A binder for this site faces a problem of mixed chemistry. The target, a DUF1652 domain-containing protein from an unclassified Pseudomonas, presents a mostly helical surface where greasy side chains lie among serines, histidines and charged groups. Covering the nonpolar parts is rewarding, but burying a polar group without a partner has a cost.

The target: MFLSALELRNIIESSFLPKRCQCSLSPDLKMTVKVFAEDGTDTLDLLRTDIDAQHLNSCREIHELIAGLRSDLYHHHGENEHHEVLGKAL

The starting binder, a nanobody: QVQLVQSGGGLVQAGGSLRLSCAASVRDFIIPNMGWYRQAPGKQRELVADIFLGGTTLYADSGKGRFTISRDNAKNTVYLQMNRLKPEDTAVYYCHAFAMGGGPVDAWGQGTQVTVSS

Modelled complex:
């Protein structure tokens, strides 16, 4: 892995500001990203699990991850999307 | 709409130094992700350096050890200090800013020419 766990977490969590984001990394280098609604609740706007952090070995791969998370958060097909990204029980 | 205004650049001899600046036109919001890219004639635009709000920096190999990225969060301004410049550093340099929350930002500066003569 190109970055430390702390560095990767800081990058991901700060990228979603002002939305609150929690990023965690398991010992087997699987990452979970939670992005919370801005309504003062713990409602999730995004939950991604089982992200393979082991293969984040370049600036390009970091930027691709961030782009994918942004796409998932905002439903980049917007007008035609009829379902939300919902939190899942783990 | 975020506008990025670049300053700095110009002509310098090999071994010289330049400092690039890029200021964002946004208030009441600190842009979490800022960086520098460059494009030489006939080449694709390439990353030079990124800086993130938490202080993490990423450097491309071409400038590692010679270039330093920094930021002033109160001004939403990113800097690139370029030391020991080489002719191969000749390019147009672009700043980039992006954010994912609160209304996405994905903005580029106008570009500034850096020319390094031997």

Numbering runs sequentially along each chain, with no antibody scheme. All structures and binding effects here come from computation rather than measurement.

Initially, the binder's CDR2 lies against the target's F2, L3, I11, C59 and I66, while CDR3 reaches S15, F16, I66, R70 and Y74. Binder Y37 and D50 hydrogen bond to target H63. Each step makes substitutions in the binder and is compared with the best design so far.

Step 1 combines L58I, A99F and G103L, and the variant underperforms badly in silico. In CDR2, L58 rests against target F2, L3 and C59, while A99 and G103 in CDR3 only graze target S15 and Y74. The variant cannot be placed reliably, so its contacts are unknown. Enlarging the two small residues may crowd the loop.

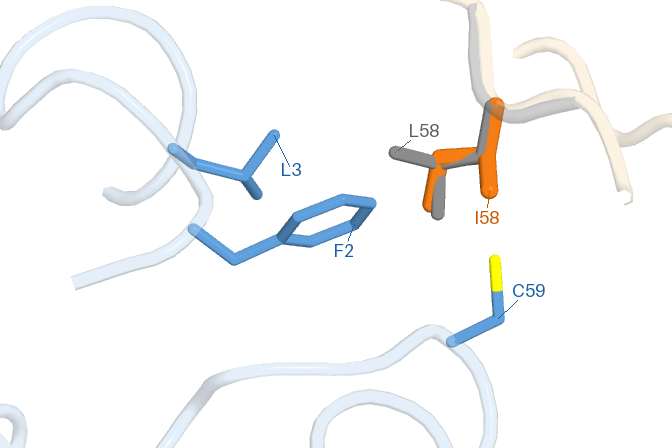
L58I near target F2, L3 and C59, overlaid on the earlier pose, with the old side chain gray, the new one orange and target residues blue. Here and below, any dashes link polar atoms that lie close in one sampled model; the discussion ignores those that don't recur across predictions.

Step 2 tries P32Y, N33I and F52Q, which together are predicted to be severely damaging. No dependable binding mode emerges. In CDR1, P32 barely reaches target S14, but N33 hydrogen bonds to S15, which isoleucine's side chain cannot do. Glutamine is also a polar replacement for the F52 ring that covers target I11 and I66. Either loss could matter.

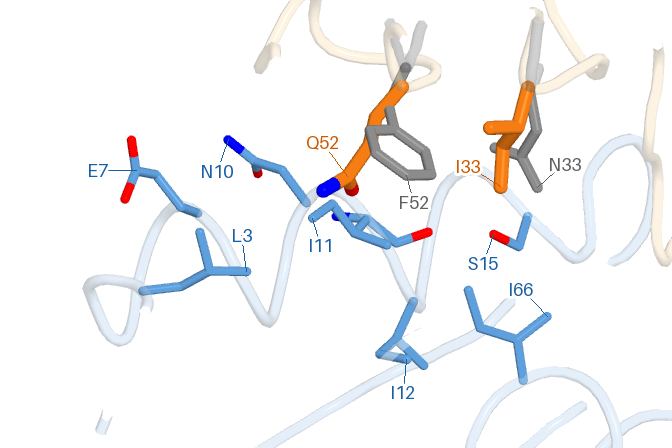
F52Q and N33I on the earlier pose, with target residues including I11, S15 and I66.

Step 3, P104F alone, is predicted to be tolerated, with no clear gain. Phenylalanine meets target Y74 just as the CDR3 proline does. Elsewhere, binder F52 gains contact with target S15 while D50 loses its hydrogen bond to H63, and these effects may cancel. The starting design stays.

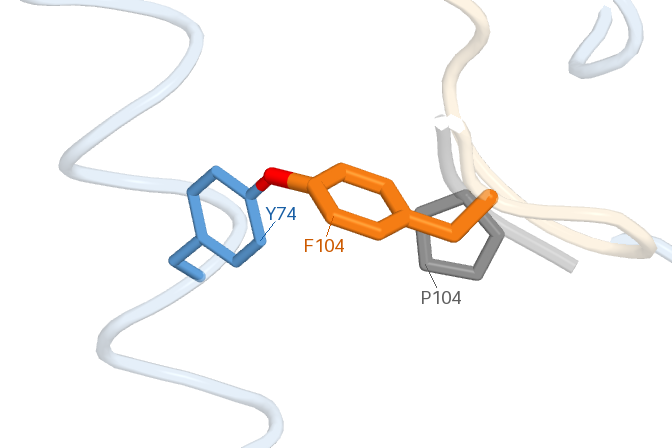
P104F beside target Y74, with the old binder overlaid on the new pose.

In step 4, T56V, T57A and M100L are computed to be about neutral and are not kept. Valine retains threonine's contact with target I11 and adds E7, while position 57 has no steady partner either way. Leucine reproduces methionine's contacts with target S15, F16, I66 and R70, and the backbone hydrogen bonds persist, consistent with a conservative exchange.

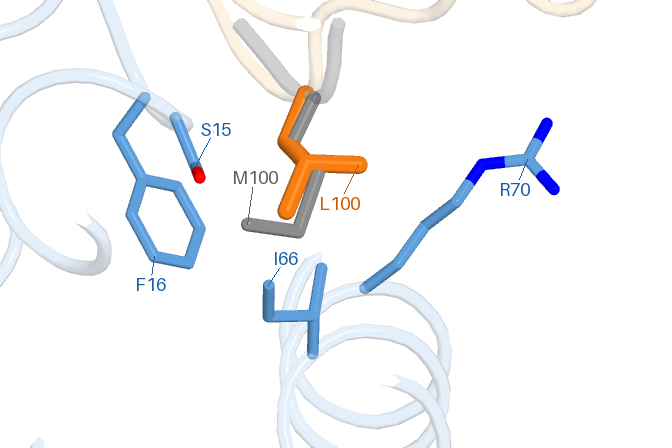
M100L among target S15, F16, I66 and R70.

Step 5 pairs T56R with G103V, giving what is expected to be a much weaker binder. Its position on the target is uncertain. Arginine brings a long, charged chain to a spot beside target I11, and valine restricts a flexible CDR3 glycine. Both replacements of G103 accompany poor results, though neither is tested alone.

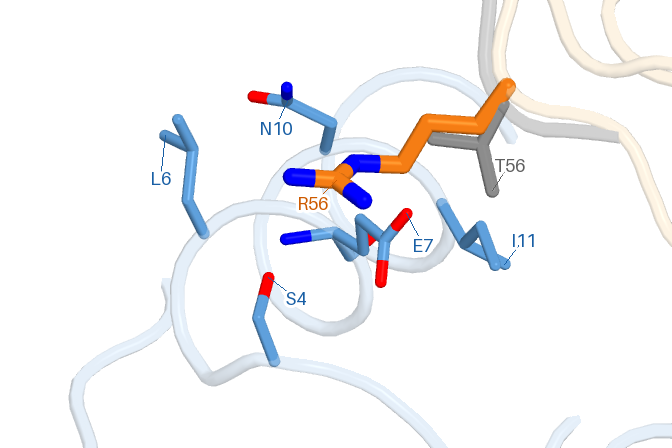
T56R on the earlier pose, near target residues including E7, N10 and I11.

Step 6 introduces L58G, G101V and D106Y and is computed to be highly unfavorable. Glycine removes the side chain covering target F2, L3 and C59, and tyrosine gives up D106's salt bridge to target R70. Valine adds bulk where CDR3 skims the target from S15 to K19. With no trustworthy complex, these costs cannot be separated.

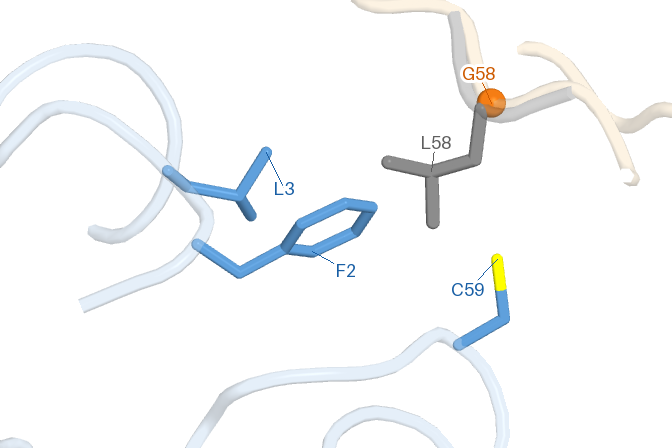
L58G on the earlier pose, facing target F2, L3 and C59.

Step 7 brings N33G, L53I and L58D, which are expected to reduce affinity sharply. The variant finds no convincing orientation. L53 has little contact to lose at target S14 and L17, so the likelier causes are the removal of N33's hydrogen bond and the placement of a charge against the target's nonpolar F2, L3 and C59.

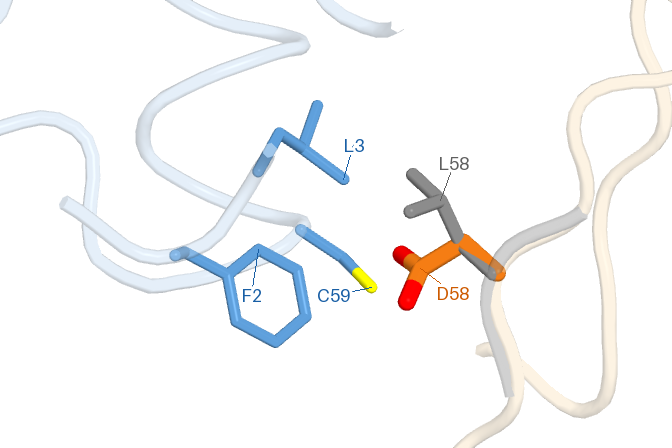
L58D on the earlier pose, with target F2, L3 and C59.

With M100V and G102W, step 8 underperforms in silico, and its placement is doubtful. Valine is shorter than methionine or leucine and may fail to span target F16, I66 and R70. Tryptophan may also be too large for a glycine position that passes lightly by target P18, K19, E38 and Y74.

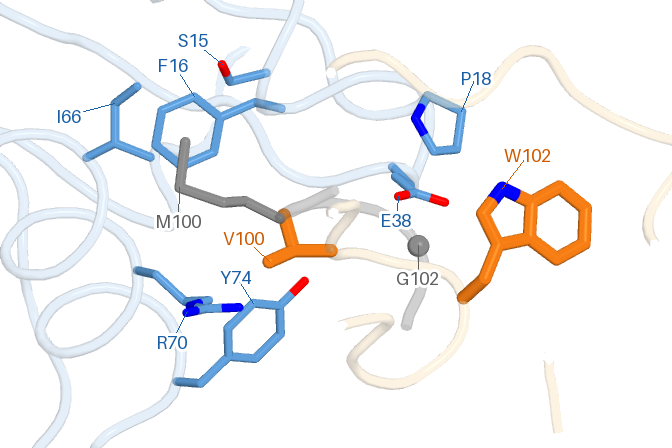
M100V and G102W on the earlier pose, with target residues including F16, P18, I66 and Y74.

Step 9 makes the single substitution P32N, which is predicted to be advantageous. Where proline only brushes target S14, asparagine hydrogen bonds to the backbone of S14, S15 and L17 and nestles against S15. Helix ends often expose unpaired backbone groups, and an amide that satisfies them plausibly explains the gain. The binder shifts, bringing its I30 against target P18 and drawing M100 away from F16 and R70. This becomes the best design so far.

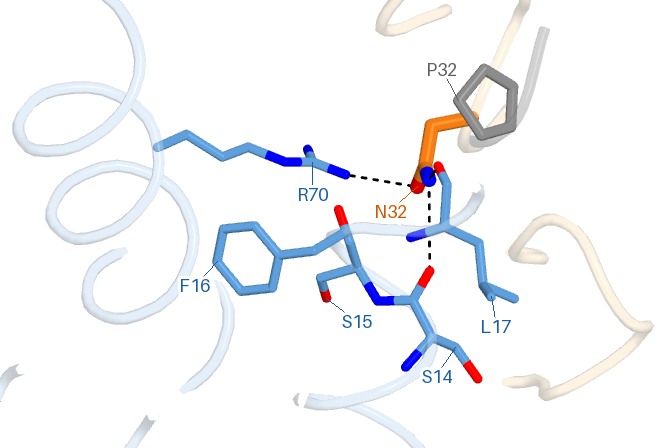
P32N near target S14, S15 and L17, with the old binder overlaid on the new pose.

Step 10 adds L53V and F98Y, and the pair outperforms that design in silico. Valine withdraws from target L17, leaving only a light touch. At position 98 in CDR3, phenylalanine now lies against target R70 and Y74, and tyrosine keeps only R70. These contacts do not explain the improvement. Both substitutions are carried forward.

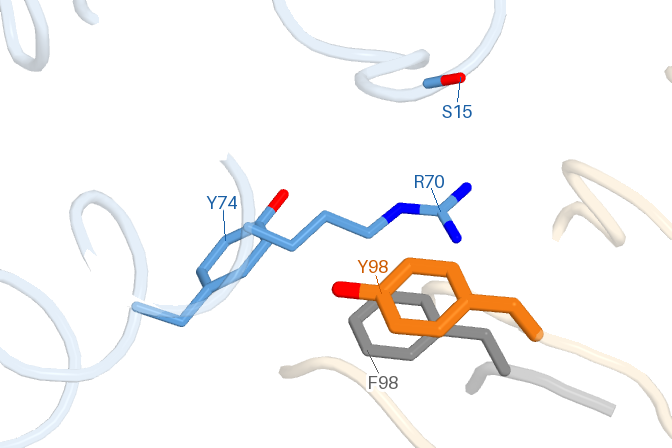
F98Y with target S15, R70 and Y74.

In step 11, N32I, N33E and Y98Q are predicted to be very damaging. Isoleucine cannot supply N32's side-chain hydrogen bonds to the target backbone. N33, by now hydrogen bonded to target R70, becomes charged, and the ring against R70 disappears. No credible complex results, so even a glutamate near that arginine evidently cannot rescue the combination.

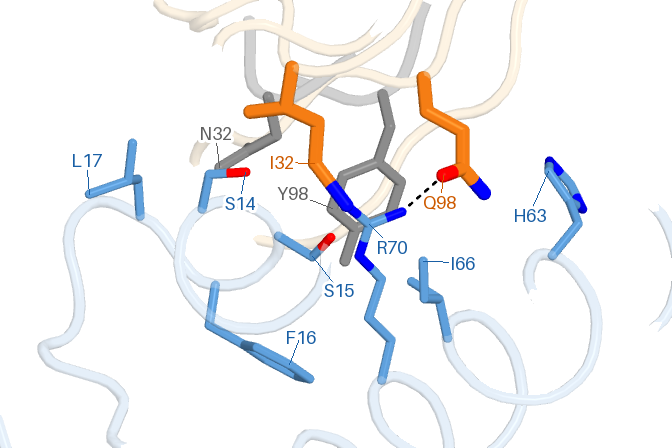
N32I and Y98Q with target residues including S14, S15, L17 and R70.

Step 12 tests V53Y, T56Y and Y98E, a set computed to be unfavorable. Yet Y53 reaches target L17, Y56 spreads over E7, N10 and I11 with a hydrogen bond to N10, and E98 forms a salt bridge with R70. Added contacts do not guarantee a better design. Perhaps the salt bridge fails to repay the lost ring and the cost of stripping water from the charge.

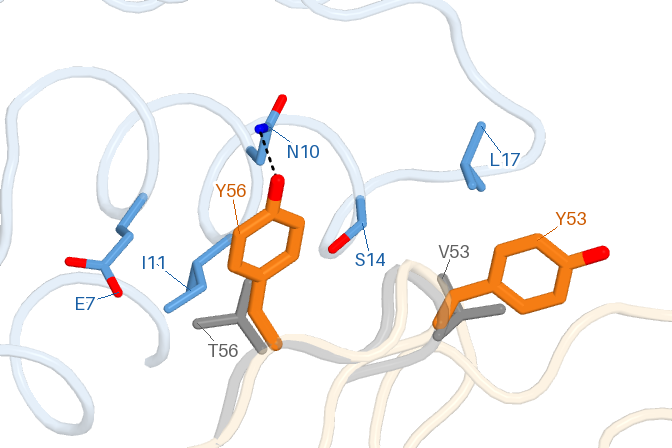
T56Y and V53Y with target E7, N10, I11, S14 and L17.

Step 13 joins D50L, T56I and P104F, which are expected to enhance affinity. In CDR2, leucine trades aspartate's hydrogen bond to target H63 for close contact with C59 and H63, and isoleucine touches E7 as well as I11. F104 now spans target L73, Y74 and H77, although binder M100 leaves Y74. Broader nonpolar coverage is a reasonable explanation, but no one substitution earns the credit, and P104F alone was neutral in the starting design. All three are kept.

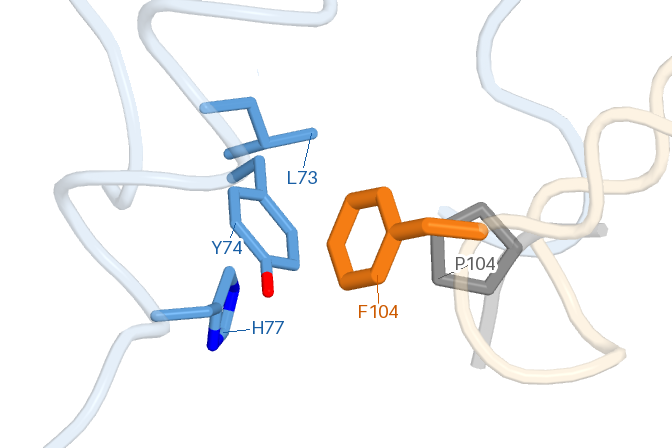
P104F against target L73, Y74 and H77.

Step 14, with N32Y, Y98D and F104I, yields what is expected to be a far weaker binder. Y32 has no steady target contact, so the backbone hydrogen bonds vanish, and I104 retains only Y74. D98 forms a salt bridge to target R70, but the binder shifts and N33 switches from R70 to S15. Once more, an acid at position 98 fails to offset the accompanying changes.

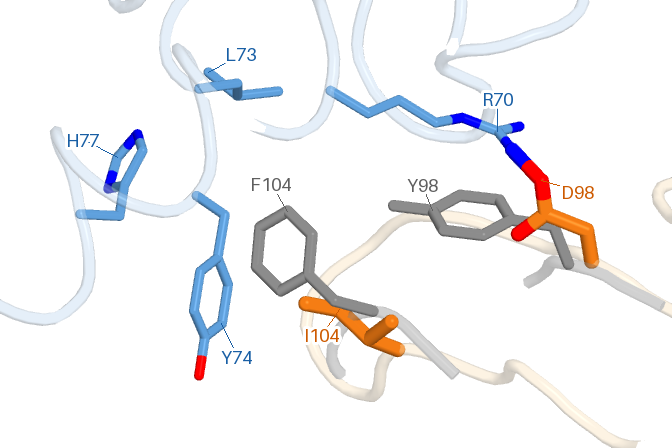
F104I and Y98D with target R70, L73, Y74 and H77.

Step 15 is V53F, computed to make no appreciable difference. The ring settles against target S14 and L17, but the binder moves: L58 exchanges target L3 and I11 for F2, and N32 takes over N33's hydrogen bond to R70. Gains and losses seem to balance, and valine stays.

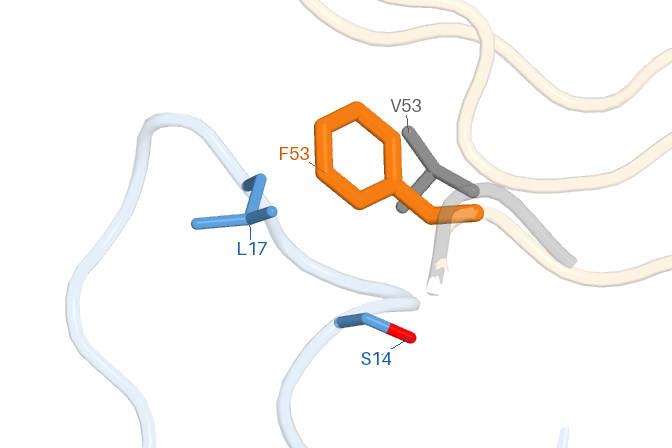
V53F beside target S14 and L17.

Step 16 combines I30L and Y59D and is expected to reduce affinity. L30 in CDR1 makes firmer contact with target L17, while binder position 59 remains marginal to target C59. Binder F104 loses target H77, which may contribute, though the cause is unclear. Neither substitution is kept.

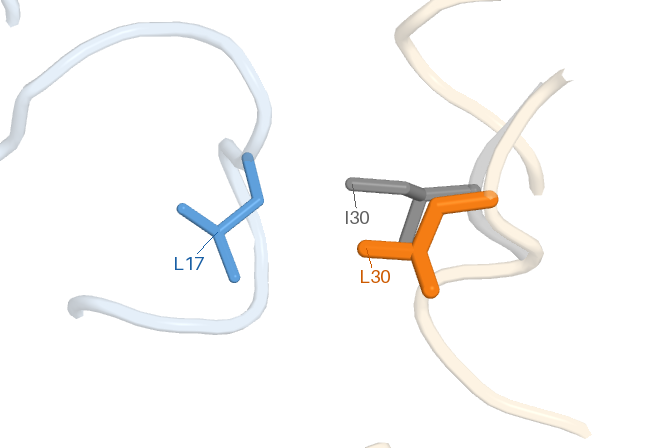
I30L beside target L17.

The best design overall comes from step 13 and carries P32N, D50L, L53V, T56I, F98Y and P104F. It far outperforms the start in silico, and its interface is predicted with confidence.

Its sequence: QVQLVQSGGGLVQAGGSLRLSCAASVRDFIINNMGWYRQAPGKQRELVALIFVGGITLYADSGKGRFTISRDNAKNTVYLQMNRLKPEDTAVYYCHAYAMGGGFVDAWGQGTQVTVSS

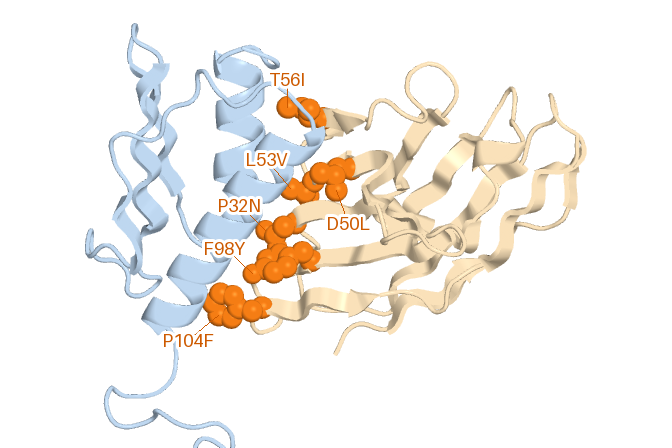
The final complex, with the target pale blue, the binder pale orange and side chains that differ from the start as orange spheres.

For this target, the predictions favor polar anchors beside broad nonpolar coverage. The clearest single gain is asparagine at binder position 32, bonding to the target backbone at S14, S15 and L17. Binder N33 and Y37 supply hydrogen bonds to target R70 and H63. The target's L3, I11, C59, I62, H63 and I66 are covered by the binder's hydrophobic L47, L50, F52, I56 and L58. In CDR3, the favored design has aromatic rings at 98, against target R70, and at 104, against L73, Y74 and H77, with a long nonpolar chain at 100 reaching F16 and L73. Extra bulk at 53 brings no predicted benefit.

With the caution that they were tested only in combinations, the predictions argue against replacing N32 or N33, removing or charging the side chain at 58, putting an acid at 98, and enlarging the glycines at 101 to 103.